# Designing a minibinder for a type 1 fimbrial protein

The target was a type 1 fimbrial protein from Enterobacterales.

Target sequence: MQLNKTLLAAMVSLGMVSAAQASSGKIDFEGEVVDSACSVEAGDLLQSINFGALSQSSLNGGGMSAPEDINIILKNCDTTTLKNATITFGGATGHGDTFGVSGVDNVGVLLQHGGTTIKPGESVDRALIPGDNTLSFQAMAMGDADGTLKPVGTGKFSGTADFKIDYN

Starting binder sequence: QIYGTFIIDSDNDDFIAALYPRLAERFGERFSFLRRPAAQLSVEELRAALRRLVAEVARDPRLFREFQRVVREVQRAQ

In silico complex, binder last:
Amino acid sequence: MQLNKTLLAAMVSLGMVSAAQASSGKIDFEGEVVDSACSVEAGDLLQSINFGALSQSSLNGGGMSAPEDINIILKNCDTTTLKNATITFGGATGHGDTFGVSGVDNVGVLLQHGGTTIKPGESVDRALIPGDNTLSFQAMAMGDADGTLKPVGTGKFSGTADFKIDYN
Amino acid sequence: QIYGTFIIDSDNDDFIAALYPRLAERFGERFSFLRRPAAQLSVEELRAALRRLVAEVARDPRLFREFQRVVREVQRAQ
Repeated sequence: MQLNKTLLAAMVSLGMVSAAQASSGKIDFEGEVVDSACSVEAGDLLQSINFGALSQSSLNGGGMSAPEDINIILKNCDTTTLKNATITFGGATGHGDTFGVSGVDNVGVLLQHGGTTIKPGESVDRALIPGDNTLSFQAMAMGDADGTLKPVGTGKFSGTADFKIDYN
Repeated sequence: QIYGTFIIDSDNDDFIAALYPRLAERFGERFSFLRRPAAQLSVEELRAALRRLVAEVARDPRLFREFQRVVREVQRAQ
């Protein structure tokens, strides 16, 4: 009895056609093809460092906050031609080796990679491996240690540390 | 080459909220996702719009410098 199987096949075919038409939507395609060893997701190109509430007494005299971890993932690296990434940091100069902030006196942000301080304008190098390469940084709010007459102010502070990634 | 930024904020909302209107003023004619008034956006939506903006300008040194200039102006006004 072929009628029942033929009817079921027709119903499935009609259902699949109707579902495809009903499911059709608009897909936006955006992108740029570049000559780059790795890709970086948009979420890693702007990251927020939030130190929360910090006490003056914890920062005064050169004290530091707990570290905040920051990662940039260099994804799907192809190391056939370009084998190294150089990350160059820029920003306002704070006290000592820190990045400068606005809104609170005598506090800056210390940026580190592998325990080594990165000053504004400095670079770090990474030898790349094929696949994903994670660049790990730590940031600490840090009071000015220069003399007992420079207490950390109170209030909210803000600033930036900008970066540029080059492959070579 | 590609550019990005770490936004330093002692309060998660204030600096991002101050940045969006000024960046929307500078870049809103170029990027339609910046044309919504800040009052209609949650903090997470503001952050997402700024993240998308950085991604759009990340490979253009002139546009990234304009982004930096606006951010510095907002920072100095804080």

All structures and effects on binding were computed from models of the interface, and none was measured.

## 1. I8L+S10N

I8L+S10N gave a better predicted binder than the starting design and became the template. In the binder's strand, Leu8 kept the backbone hydrogen bond to target Gly159 and traded contact with Phe157 for Ile49. In the following loop, Asn10 reached the backbone of target Gly155 and Phe157, whereas serine had bonded only to Phe157. Either substitution could have supplied the gain.

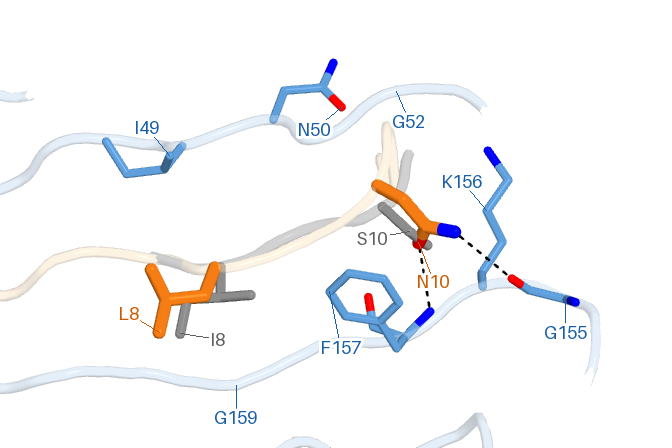
I8L+S10N near target Ile49, Gly155 and Phe157, with old side chains gray, new ones orange and target residues blue. Only one of the repeated predictions is pictured each time, with dashes for its possible hydrogen bonds; the description keeps to bonds found in a majority of the models.

## 2. F64K

F64K made a far poorer predicted binder than the template. Phe64, in the binder's third helix, had rested against target Asp162. Lysine found no lasting partner despite its complementary charge, and binder Arg72 lost its salt bridge to Asp162. The ring may have helped position this helix.

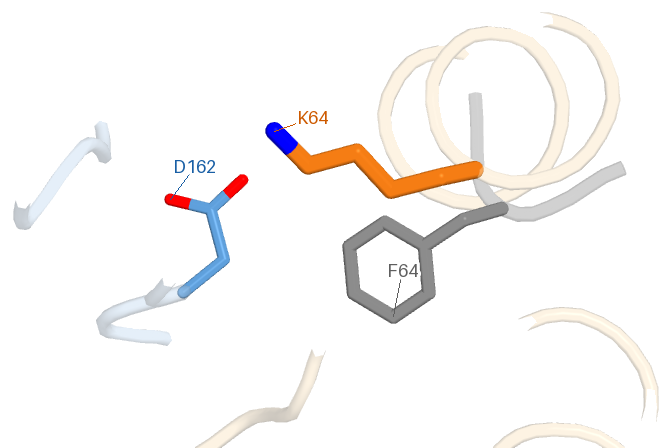
F64K beside target Asp162.

## 3. A55L

With A55L, the design was a poorer predicted binder. In the binder's second helix, both alanine and leucine touched target Ala42, so the added bulk reached nothing new. The contacts did not explain the decline.

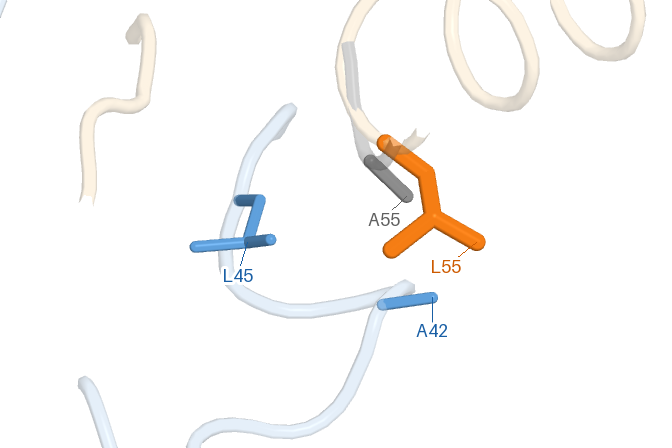
A55L with target Ala42 and Leu45.

## 4. D9Q+A55L

D9Q+A55L produced a much poorer predicted binder. At the end of the binder's strand, Gln9 retained the backbone bonds to target Ile49 and Phe51, adding a hydrogen bond to Ser48 and contact with Ser158. Binder Leu55 again met target Ala42. The drop exceeded that of A55L alone, suggesting that D9Q carried a cost its contacts did not reveal.

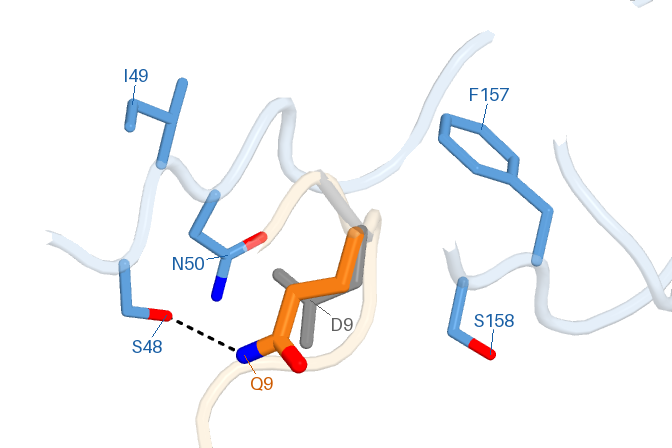
D9Q among target Ser48, Ile49 and Ser158.

## 5. I7F+F64A

The I7F+F64A design was a poorer predicted binder. In the strand, Phe7 kept isoleucine's contact with target Leu46 and extended to Ser48 and Thr160. However, binder Ala64 no longer reached target Asp162, and binder Gln68 lost its hydrogen bond there. Removing Phe64 was a plausible cause, given design 2, though I7F was never tested alone.

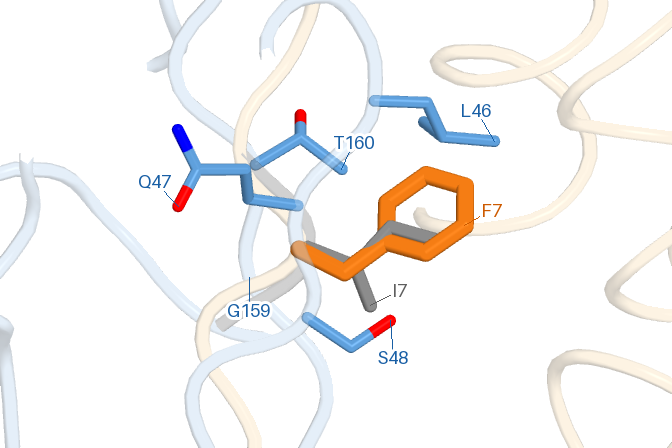
I7F alongside target Leu46, Ser48 and Thr160.

## 6. D11Y+F15L

D11Y+F15L yielded a poorer predicted binder. In the binder's loop, Asp11 had made hydrogen bonds involving backbone atoms with target Asn50 and Lys156; tyrosine instead lay against Lys156, Phe157 and Ser158. In the first helix, Leu15 only grazed target Ser158, which phenylalanine had contacted more fully. The salt bridge from binder Arg72 also disappeared, leaving several possible causes.

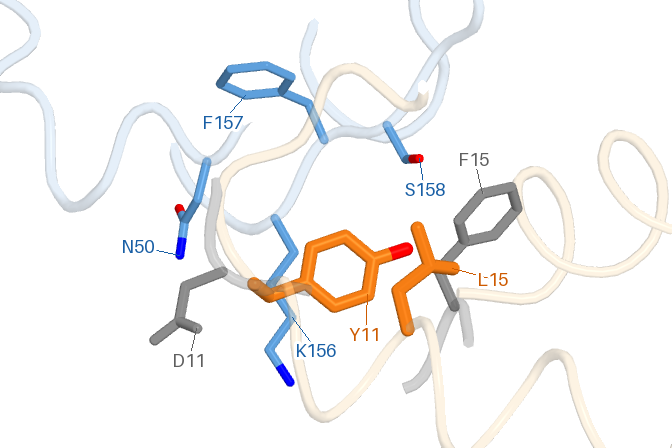
D11Y+F15L near target Asn50, Lys156, Phe157 and Ser158.

## 7. F6V+L8D

F6V+L8D was a far poorer predicted binder, and its placement on the target was uncertain. In the template's strand, Phe6 had nestled among target Ile70, Ile72, Phe89, Ala161 and Phe163, while Leu8 met target Ile49 and Val109. Shrinking one hydrophobic anchor and charging the other probably left a cavity and made burial costly.

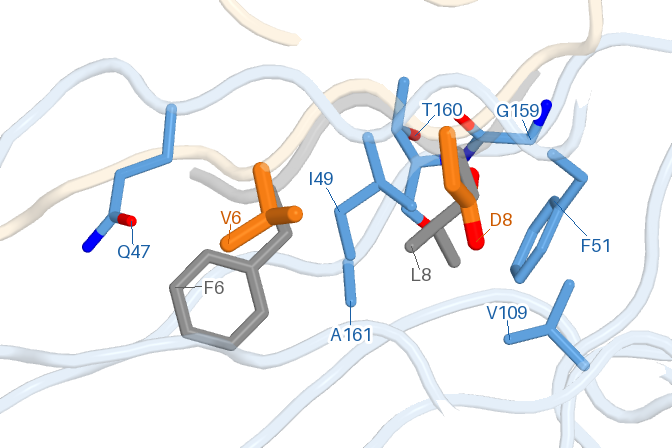
F6V+L8D with target Ile49, Val109 and Ala161.

## 8. I2V+A58R

I2V+A58R led to a much poorer predicted binder. Early in the strand, Val2 preserved the backbone bond to target Ile165 but lost isoleucine's packing against it. In the second helix, Arg58 leaned on target Leu45, which alanine had only brushed. Reduced packing or a charge beside a nonpolar residue could have been responsible.

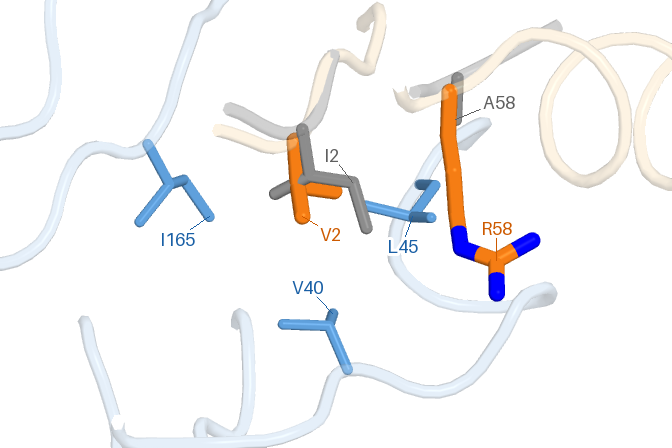
I2V+A58R near target Val40, Leu45 and Ile165.

## 9. T5K+F6I

With T5K+F6I, the result was a poorer predicted binder. Binder Lys5 replaced threonine's hydrogen bond to target Asp162 with a salt bridge, while binder Arg72 lost its own. Next along the strand, Ile6 still touched target Ile70 and Phe163 but gave up packing with Ile72, Phe89 and Ala161. An underfilled pocket was a likely contributor.

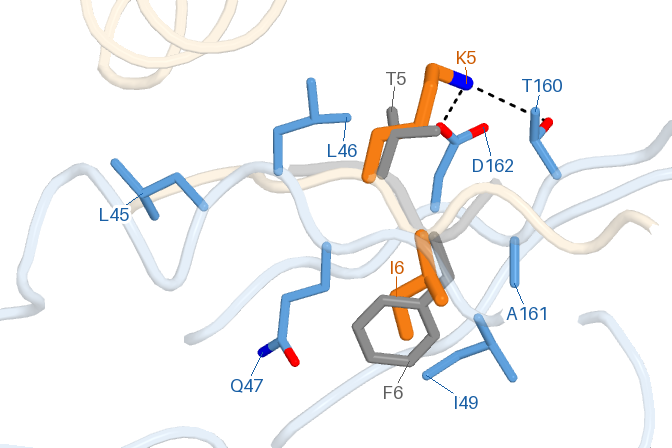
T5K+F6I beside target Leu46, Thr160, Ala161 and Asp162.

## 10. Q1M+T5F

Q1M+T5F left predicted binding about the same, and the template was retained. At the binder's tip, Met1 settled against target Lys164, which glutamine had skimmed. Binder Phe5 gave up threonine's hydrogen bond to target Asp162 but spread across Leu46, Thr160, Ala161 and Asp162. The gains and losses may have cancelled.

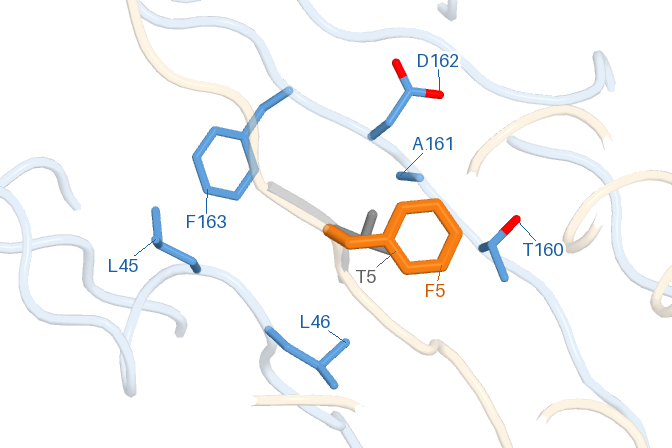
T5F with target Leu46, Thr160, Ala161 and Asp162.

## 11. I2F+Q75R

I2F+Q75R made a poorer predicted binder. Binder Phe2 contacted target Val40 and Tyr167 in place of isoleucine's packing with Leu45 and Ile165. In the third helix, Arg75 left glutamine's partners, target Ser158 and Gly159, for Ser102 and a hydrogen bond to Thr160. Binder Arg72 also lost its salt bridge. The new contacts apparently did not compensate for the old.

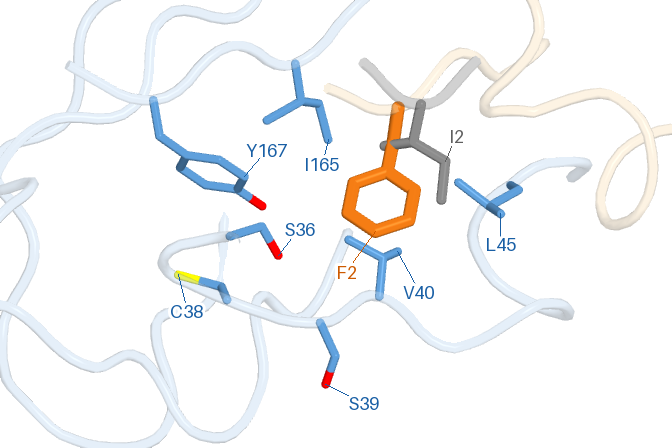
I2F among target Val40, Leu45, Ile165 and Tyr167.

## 12. F6S

The single substitution F6S gave a far poorer predicted binder that could not be placed reliably on the target. A small, polar serine presumably could not fill the hydrophobic pocket around target Ile70, Phe89 and Phe163. Unlike designs 7 and 9, this one isolated the importance of binder Phe6.

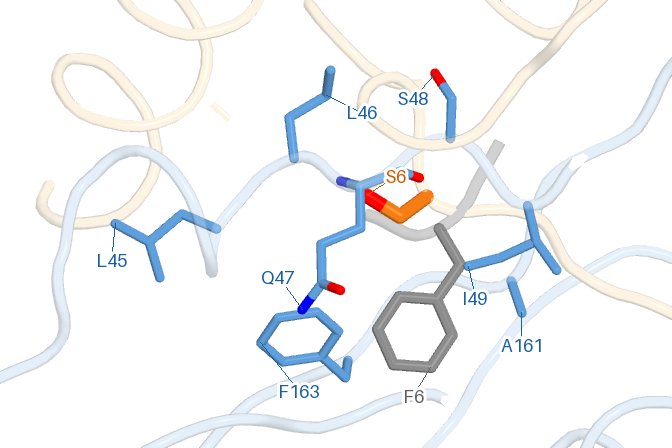
F6S laid onto the template's pose, near target Ile49, Ala161 and Phe163.

## 13. Y3M+D11V

Y3M+D11V was a much poorer predicted binder. In the strand, Met3 touched target Lys164 as tyrosine had. Binder Val11 rested on target Lys156 but lacked aspartate's hydrogen bonds with Asn50 and Lys156. Together with design 6, this suggested that the loop preferred aspartate, although both designs carried a second substitution.

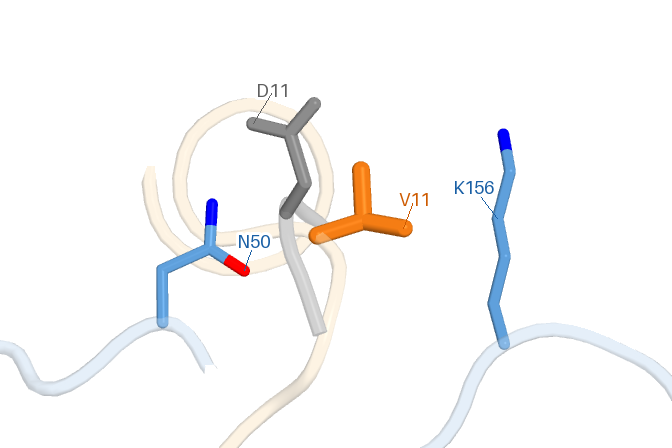
D11V beside target Asn50 and Lys156.

## 14. N10H+R72K

N10H+R72K resulted in a far poorer predicted binder. In the loop, His10 gained bonds to the backbone of target Gly52 and Leu54 but lost asparagine's contacts with Lys156. In the third helix, Lys72 did not keep arginine's salt bridge to target Asp162, perhaps because lysine has less reach. Either change could have caused the drop.

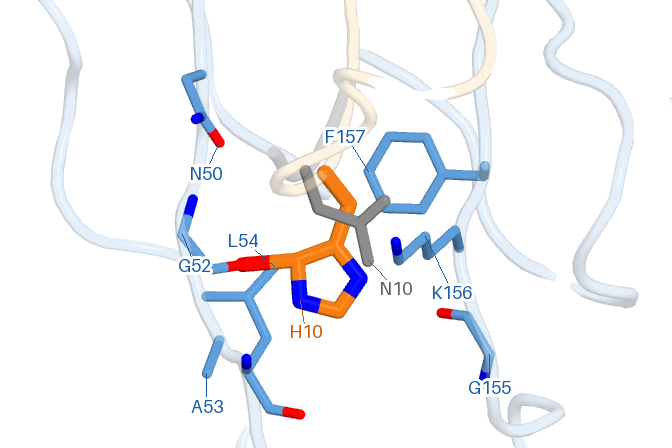
N10H among target Gly52, Leu54, Gly155 and Phe157.

## 15. Y3F+Q68R

Y3F+Q68R produced a better predicted binder, and both substitutions entered the template. Binder Phe3 maintained tyrosine's contact with target Lys164. In the third helix, Arg68 turned glutamine's hydrogen bond to target Asp162 into a salt bridge, while binder Thr5 lost its bond to that residue. The new charge pair was the more evident explanation, but neither substitution was isolated.

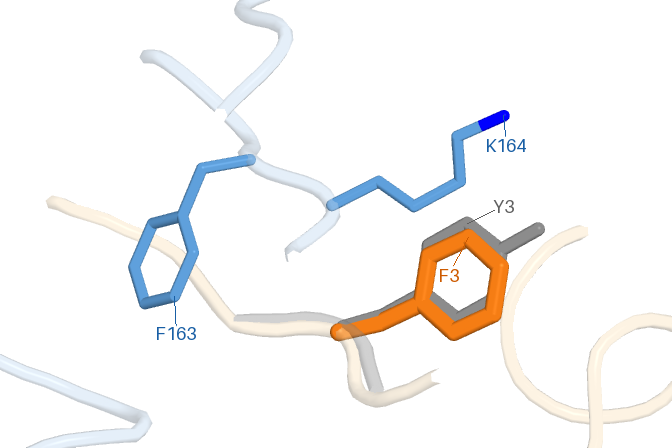
Y3F next to target Phe163 and Lys164.

## 16. R72N+Q75Y

R72N+Q75Y was a poorer predicted binder than the updated template. Binder Tyr75 added packing with target Ala92 and Gly100 through Ser102, but lost glutamine's hydrogen bonds to Thr160. Binder Asn72 made no persistent contact, and both salt bridges to target Asp162, from positions 68 and 72, vanished. These polar losses probably outweighed the added packing.

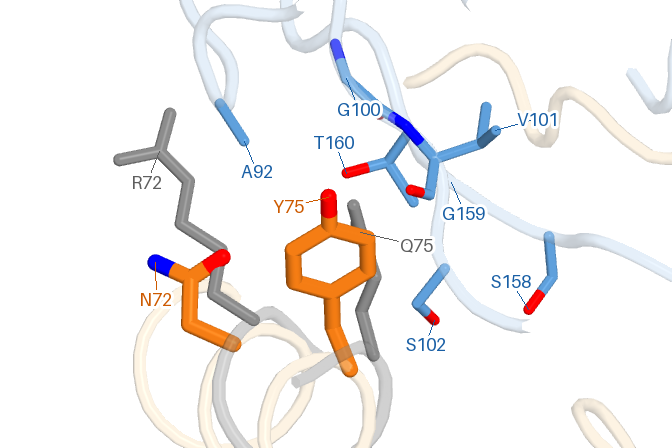
R72N+Q75Y near target Ala92, Gly100, Ser102 and Thr160.

## 17. T5L

T5L made a better predicted binder and was carried into the template. Binder Leu5 preserved the backbone bonds to target Leu45 and Gln47 and the contacts with Leu46 and Thr160, and also reached Asp162. Threonine had already lost its hydrogen bond there, so leucine may have added packing at little cost. In design 10, by contrast, phenylalanine had replaced a threonine that still made the bond.

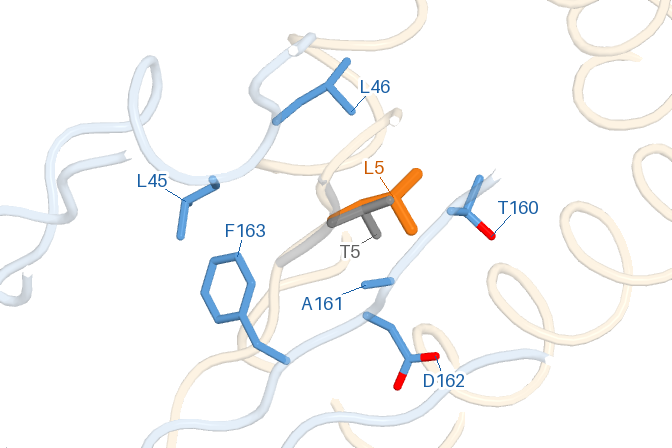
T5L alongside target Leu46, Thr160 and Asp162.

## 18. Q1S

With Q1S, predicted binding was essentially unchanged, and the substitution was not kept. Binder Ser1 touched target Lys164 as glutamine had and added a hydrogen bond to Asp166. At a chain end, such a bond may offer little over bonding to water.

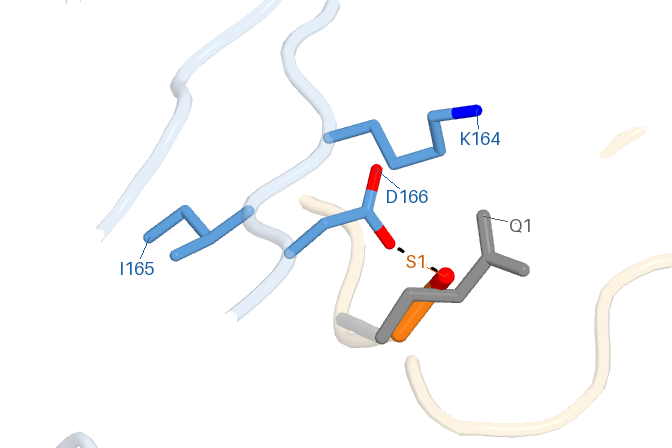
Q1S near target Lys164, Ile165 and Asp166.

## The final design and what the target favored

Design 17 was the best overall, carrying Y3F+T5L+I8L+S10N+Q68R. It was a far better predicted binder than the starting design, with a confidently modelled interface.

Final binder sequence: QIFGLFILDNDNDDFIAALYPRLAERFGERFSFLRRPAAQLSVEELRAALRRLVAEVARDPRLFREFRRVVREVQRAQ

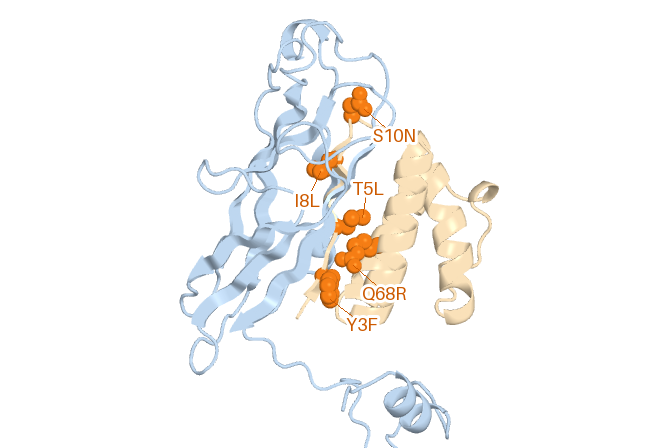
The final complex, with the target pale blue, the binder pale orange and side chains that differ from the start as orange spheres.

The predictions favored a binder strand, residues 2 to 9, whose backbone paired with target Leu45 to Phe51 on one side and Gly159 to Ile165 on the other. Its clearest requirement was a large hydrophobic side chain at position 6, met by phenylalanine, with aliphatic Ile2 and Leu8 as flanking anchors. On the strand's opposite face, leucine was preferred to threonine at position 5.

Beyond the strand, the favored binder had polar Asn10 and Asp11 bonding around target Lys156. Its third helix brought aromatic Phe64 and positively charged Arg68 and Arg72 to target Asp162, while binder Gln75 bonded to target Thr160. Apart from Phe6, Leu5 and Phe64, these preferences rested on paired substitutions and were less certain.

The predictions argued against a small or polar residue at binder position 6, lysine at 64 and added bulk at 55. More tentatively, they disfavored charge at 8, hydrophobic replacements at 11 and extra contacts gained at the expense of the arginine salt bridges to target Asp162.